The target is CopZ from Eubacteriales, a small chaperone that carries copper within the cell. The binding site combines a helical face with the neighbouring strand and loops, and mixes charged side chains with small and hydrophobic ones.

Target sequence: MVGKATKEATLSVLGMKCEHCAANLENALLKADGIEKAKVSFATKTAQVAYDESKIDLSGISNVVSDAGYQVGD

Starting nanobody: QVQLVESGGGLVQVGGSLRLSCVVSGSISSNSLLGWYRQAPGKRREMVADIESSGNTDYAGSVKGRFTISRDNAKKTSYLQMNNVKPEDTGVYYCRLLDYYKYWGQGTQVTVSS

Predicted structure:
């Protein structure tokens, strides 16, 4: 069995104005190679992601957020 | 557990029409994105069309004006209406669901004959 390099992260997301924004970002994350799970919450302004570290890292995830029109916060 | 079952594939003549269906078993959220992808032998799997639960659609340029994606949220089903088909539309068509995870169907063959 090949070991998985799966990691989880919760990112703060700035710039979402509504529930549709959250759904849009969630789908953008799921389309990215290496993302196994994504749940974006407008209520908490967060994105929960599970990702394959060998395919994408936090910088890559931040780029997906930026390309979707939002920003990763601190 | 979520599974996707495609149907409606087969042989169709150039210029003809074919309708594909994809039924989702299990729970599906209001944020889900349903779509169709295709893969010809020796080529990469490519996007054909996506549809949000709201009805908003997106299409690959090569199929715009010929293919129409739709969905029935109550039946958890997406449809791909393929009109004026061309030889380059030949390939395996996969249903895809984005709903917290990425899900794929097993694929259905479409073959366009002259």

Residues are numbered sequentially along each chain, not by an antibody scheme. Every structure, gain, loss and neutral result here is computed rather than measured. Each candidate carries swaps in the binder and is compared with the parent sequence, the best design so far.

Under N31Y and L98Y, predicted affinity moves sharply downward. In the parent, N31 in CDR1 rests on target A23, and L98 in CDR3 lies against target N27, L30 and K31. The candidate has no reliable placement, so its contacts cannot explain the loss.

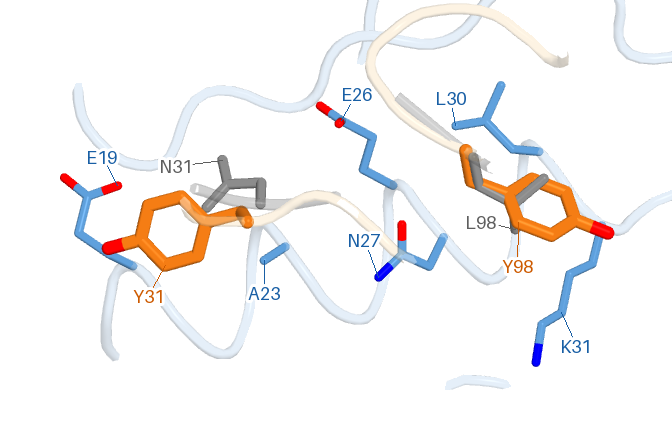
N31Y and L98Y near target A23, N27, L30 and K31, with old side chains gray, new ones orange and target residues blue. The close-ups each come from a single predicted structure, whose polar contacts are dashed; the text counts only contacts that most of the models share.

Adding N31Y, Y101F and K102Q should make binding much weaker. In CDR3, Y101 lies against target K37, while K102 contacts target L30 and hydrogen-bonds to its backbone. Losing the lysine's charge may matter, but no dependable complex emerges to check this.

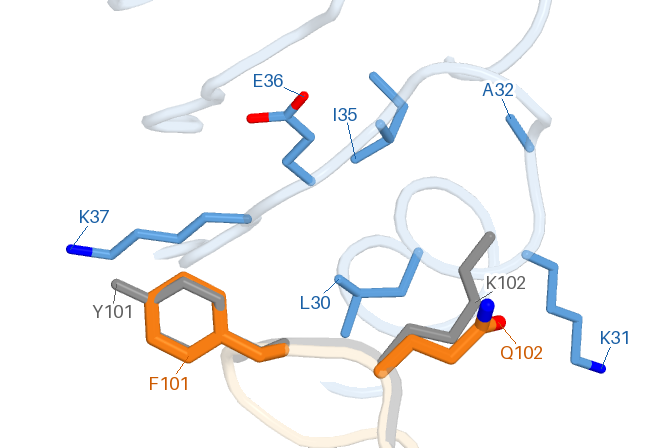
K102Q and Y101F, overlaid on the parent's pose, near target L30 and K37.

Our model suggests that E52S, Y101W and K102V greatly hinder recognition of the target. E52 in CDR2 only grazes target H20, whereas valine at 102 gives up a side-chain hydrogen bond. The binding mode becomes uncertain, and the swaps cannot be separated.

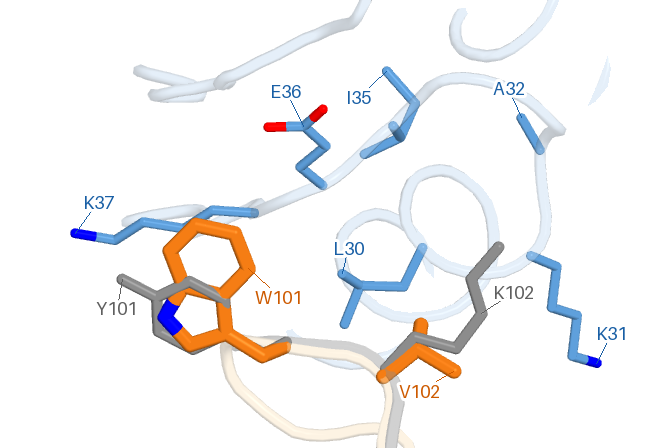
K102V and Y101W, overlaid on the parent's pose, near target L30, I35 and K37.

With L98Y and Y101A, the binder is predicted to bind about as before. Y98 keeps target L30 and K31 but leaves N27, and A101 merely brushes the surface. Binder Y100 shifts from target E26 to K37, and K102 gains a hydrogen bond to the target's I35 backbone. These changes may offset one another, and the parent stays.

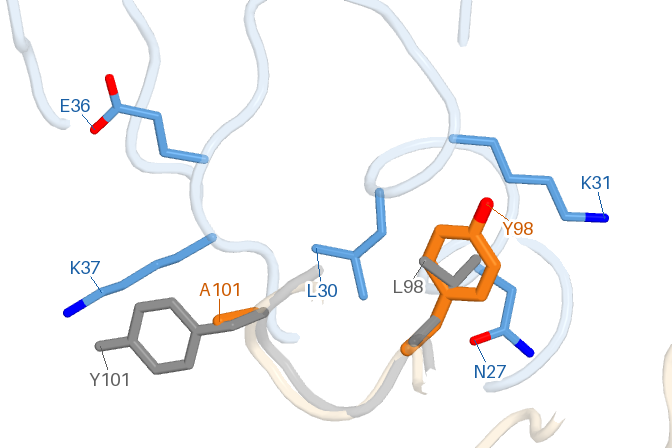
L98Y and Y101A near target N27, L30, K31 and K37.

Together, E52D, D99G and Y101R are a large predicted loss for binding, leaving no credible docked structure. Glycine removes the like-charge pairing of binder D99 with target E26, but may loosen CDR3, while arginine brings positive charge toward target K37.

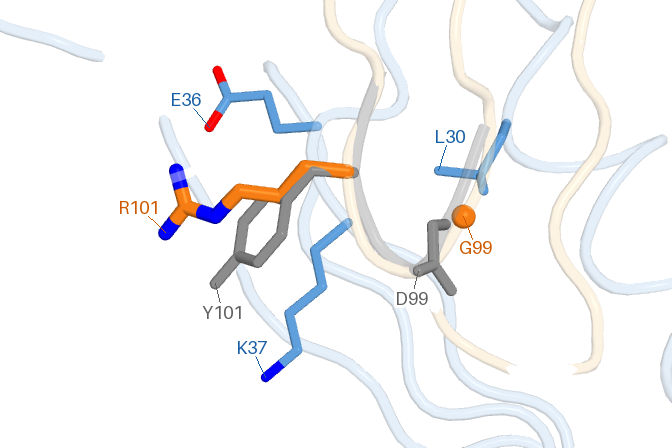
Y101R and D99G, overlaid on the parent's pose, near target L30, E36 and K37.

The candidate with L98R and Y100T is expected to bind far more loosely than the parent sequence. Binder Y100 lies against target E26 and K39 and pairs backbone to backbone with A38. Threonine offers less surface and R98 may repel target K31, though the complex is too uncertain to tell.

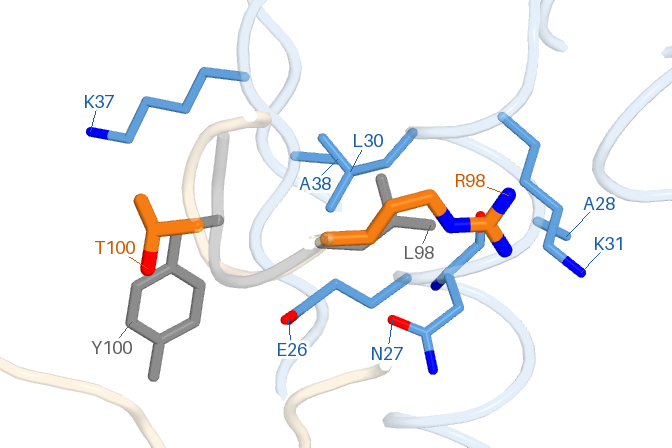
L98R and Y100T, overlaid on the parent's pose, near target E26, L30, K31 and A38.

Under E52H, L98S and Y101E, computed affinity falls steeply, and the binder finds no settled position. Serine is too small to cover target N27, L30 and K31 as leucine does, which is one possible cause.

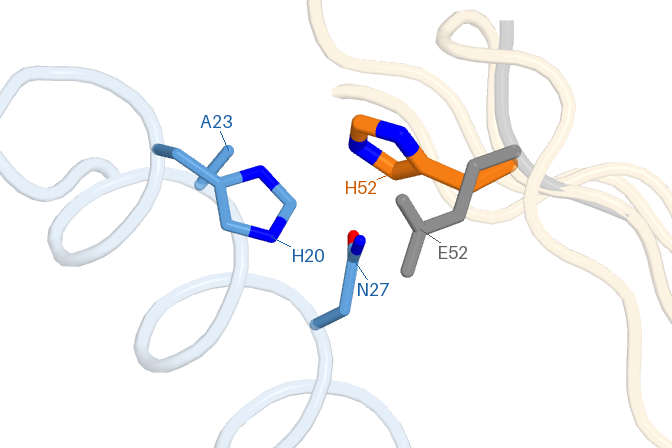
E52H, overlaid on the parent's pose, near target H20, A23 and N27.

Adding N31Y and Y101E should make binding much tighter, and this candidate becomes the parent sequence. Where N31 rests on target A23, Y31 spreads across A22, A23 and E26, hydrogen-bonds to E19, and bonds through its backbone to N27. Small alanines plausibly leave room for the ring. E101 still lies against target K37, and binder Y100 trades E26 for packing on K37 and A38. Both swaps also occur in earlier losing candidates, so context evidently matters and neither earns sole credit.

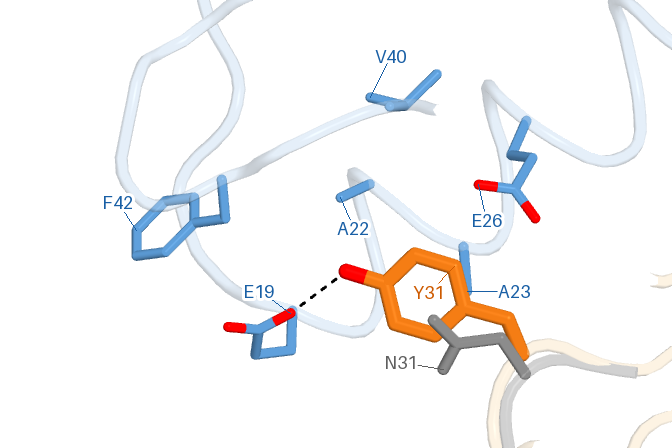
N31Y near target E19, A22, A23 and E26.

Our model suggests that E52K, L98Y and E101A enhance recognition, and all three are carried forward. Unlike the glutamate that skims target H20, K52 hydrogen-bonds to N24. Y98 covers target L30 and K31 but not N27, A101 makes only faint contact, and binder Y100 loses its packing on A38. Since Y98 with A101 is roughly neutral in the starting design, K52 is a plausible contributor, though it is never tested alone.

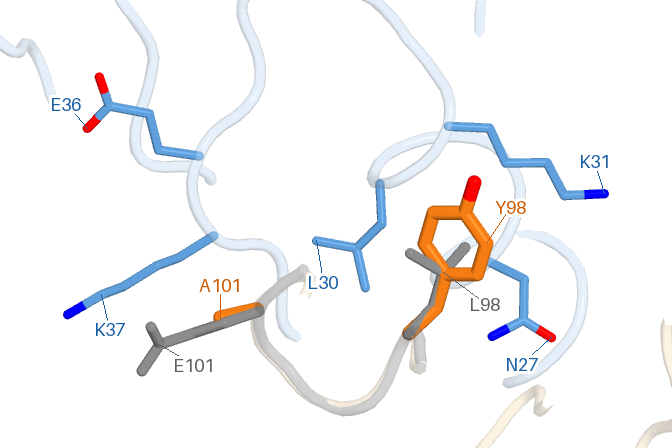
L98Y and E101A near target L30, K31, E36 and K37.

Once D50Q and Y98W are introduced, the binder is predicted to hold the target far more loosely. Glutamine cannot keep the salt bridge from D50 in CDR2 to target K31, and tryptophan may crowd L30 and K31. Without a trustworthy structure, both explanations remain conjecture.

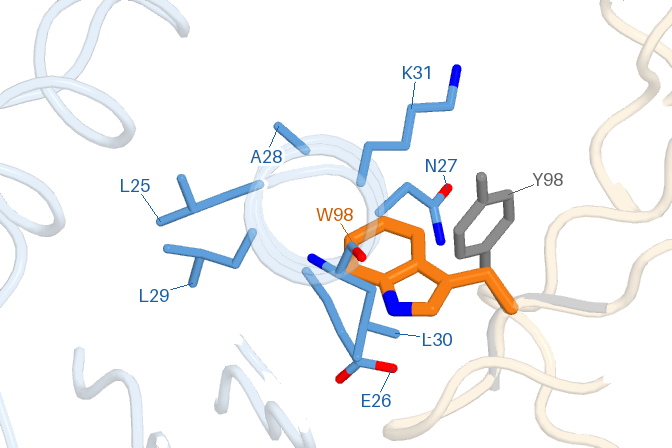
Y98W, overlaid on the parent's pose, near target N27, L30 and K31.

L33I with Y98L is a heavy computed loss for binding, with no clear docking arrangement. L33 in CDR1 sits against target N27, where isoleucine's branching may fit differently. Leucine at 98 serves in earlier parents, so the old contacts offer no simple explanation.

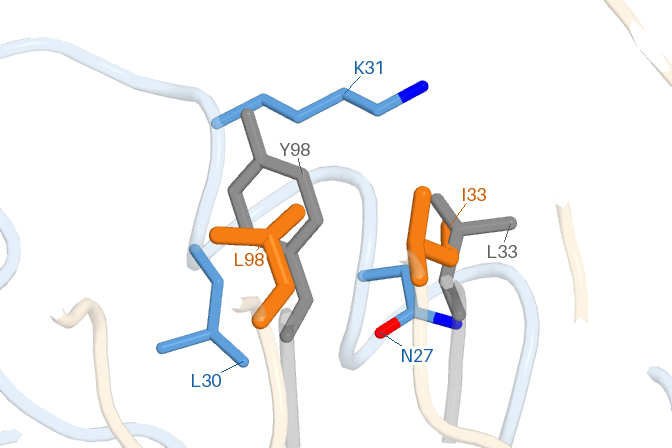
Y98L and L33I near target N27, L30 and K31.

The candidate bearing Y31N, Y98L and Y100E is modelled as a far looser binder than the parent sequence, and cannot be placed reliably. It removes the rings that cover target A22 and A23, L30 and K31, and K37 and K39, so lost packing is a likely cause.

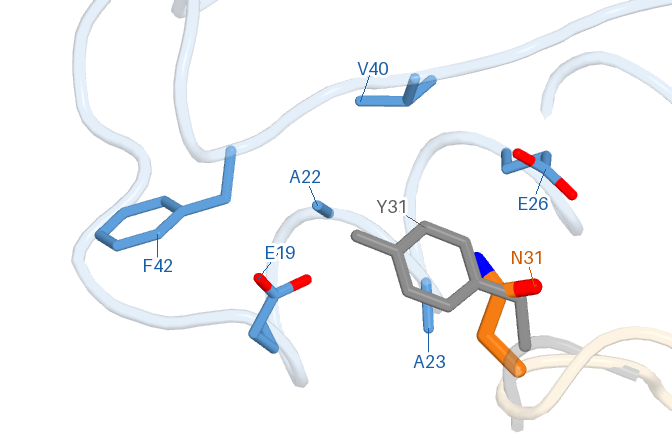
Y31N, overlaid on the parent's pose, near target E19, A22, A23 and E26.

Under Y31R and Y100M, predicted affinity moves downward. R31 keeps target A22 and A23, forms salt bridges with E19 and E26, and hydrogen-bonds to the V40 backbone, but the bond to N27 goes. M100 retains target A38 and K39 while losing K37. Exposed salt bridges must compete with water, and may not repay what the tyrosines provide.

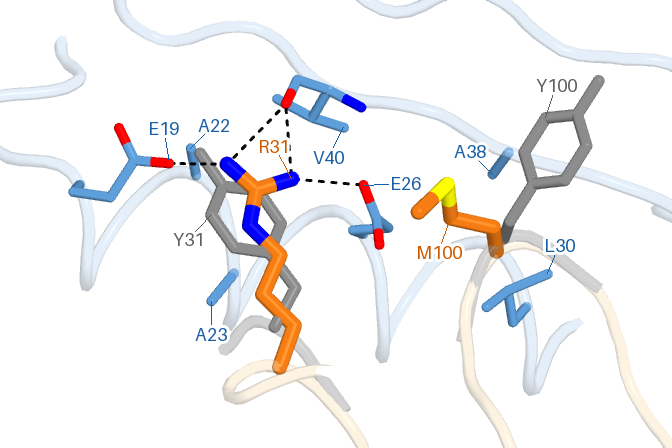
Y31R and Y100M near target E19, E26, A38 and V40.

Adding Y31L, Y100H and A101G should weaken binding greatly. Of the tyrosine's contacts, L31 keeps only target A23. H100 preserves A38 and K39 and gains hydrogen bonds to E26, but loses K37. G101 stays as peripheral as alanine, and binder K102 no longer packs against target L30. The thinner coverage of the helix probably outweighs the new bonds.

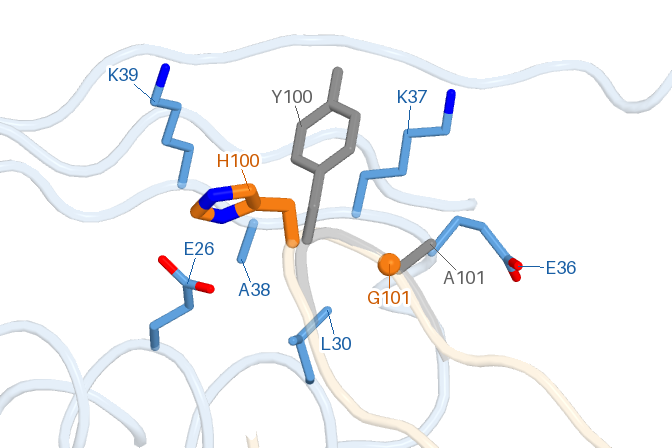
Y100H and A101G near target E26, K37, A38 and K39.

Our model suggests that Y98K and Y100L severely hinder recognition, and it gives no stable placement. Lysine may be repelled by target K31, and leucine replaces the flat ring lying along target K37 and K39.

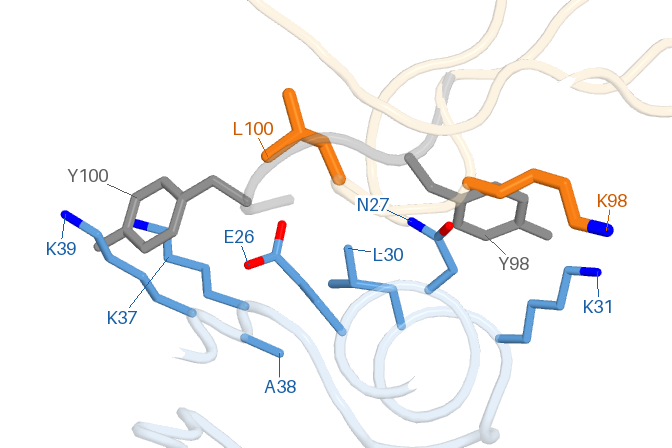
Y100L and Y98K, overlaid on the parent's pose, near target K31, K37 and K39.

With Y31A, N56D and K102R, the binder is expected to bind much more loosely, in no well-defined orientation. Alanine cannot reach target E19, while N56 in CDR2 is only marginally in contact with H20. The parent's K102 hydrogen-bonds to the target backbone at L30, A32 and I35, an arrangement that arginine's broader tip may not fit.

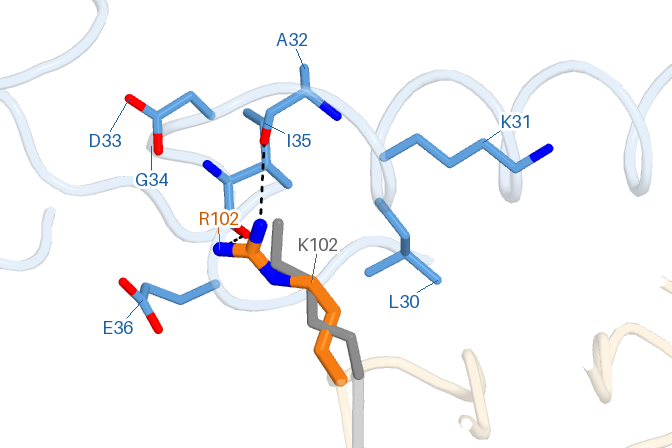
K102R near target L30, A32 and I35.

Y31R, L33I and Y100F amount to a large predicted loss for binding. R31 again bridges to target E19 and E26 but lacks the bond to N27, I33 keeps its N27 contact, and F100 exchanges K37 for E26. Binder K52 loses its bond to target N24, which may contribute, even though binder D99 no longer sits close to E26.

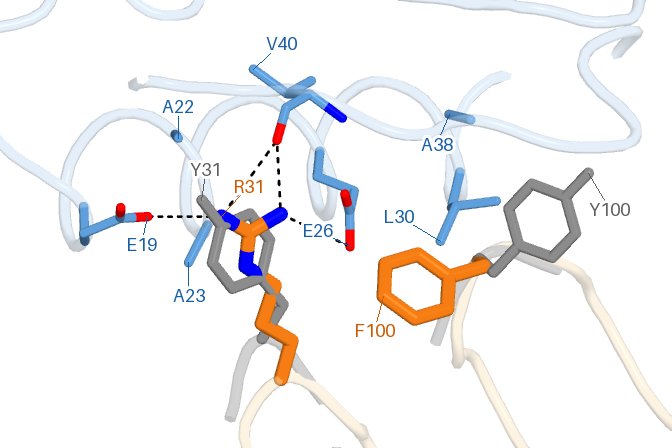
Y31R and Y100F near target E19, A23, E26 and A38.

The candidate with Y98D and A101F is computed to bind far more loosely than the parent sequence. Aspartate could complement target K31 but offers little surface to L30, and phenylalanine adds bulk near E36 and K37. No convincing complex forms to distinguish these possibilities.

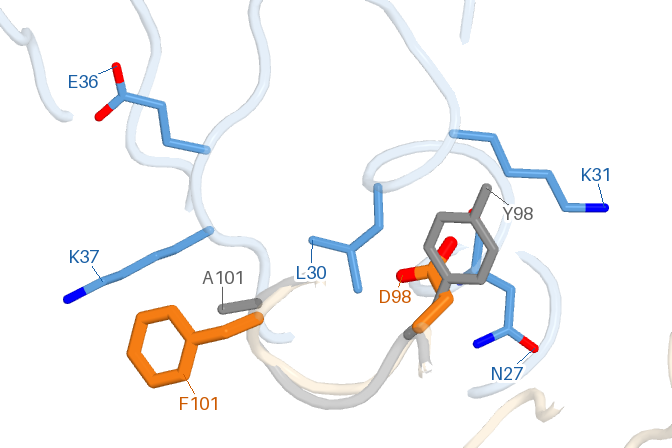
Y98D and A101F, overlaid on the parent's pose, near target L30, K31, E36 and K37.

The best design overall carries N31Y, E52K, L98Y and Y101A. It is predicted to bind far better than the starting nanobody, although its modelled interface is only moderately certain.

Final sequence: QVQLVESGGGLVQVGGSLRLSCVVSGSISSYSLLGWYRQAPGKRREMVADIKSSGNTDYAGSVKGRFTISRDNAKKTSYLQMNNVKPEDTGVYYCRLYDYAKYWGQGTQVTVSS

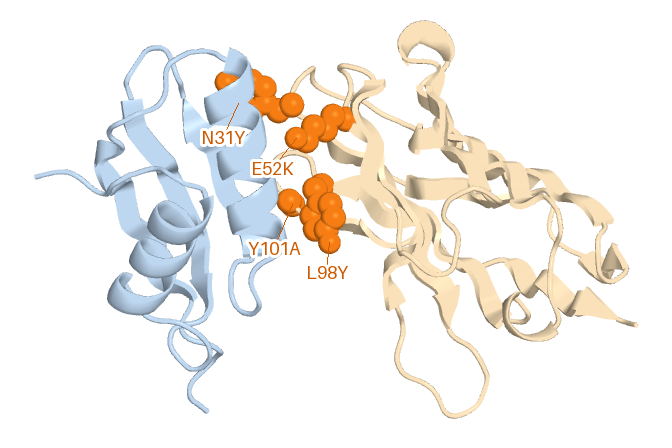
The final complex, with the target pale blue, the binder pale orange and side chains that differ from the start as orange spheres.

For this target, the predictions favor broad packing supported by well-placed polar bonds. Along the helix, they favor a tyrosine at binder position 31 that covers A22 and A23 and reaches E19, leucine at 33 against N27, and lysine at 52 bonding to N24. Target K31 is met by an acidic residue at 50 and, together with L30, by tyrosine at 98. At the strand edge, they favor tyrosine at 100, paired with the backbone of target A38 and lying along K37 and K39. Lysine at 102 ties into the target backbone at L30, A32 and I35, while position 101 can be as small as alanine.

The predictions disfavor charged, very small or oversized residues at 98, replacement of the tyrosines at 31 and 100 even when new polar bonds appear, and changes to D50 or K102. Because every candidate combines swaps, these preferences describe combinations more securely than any single position.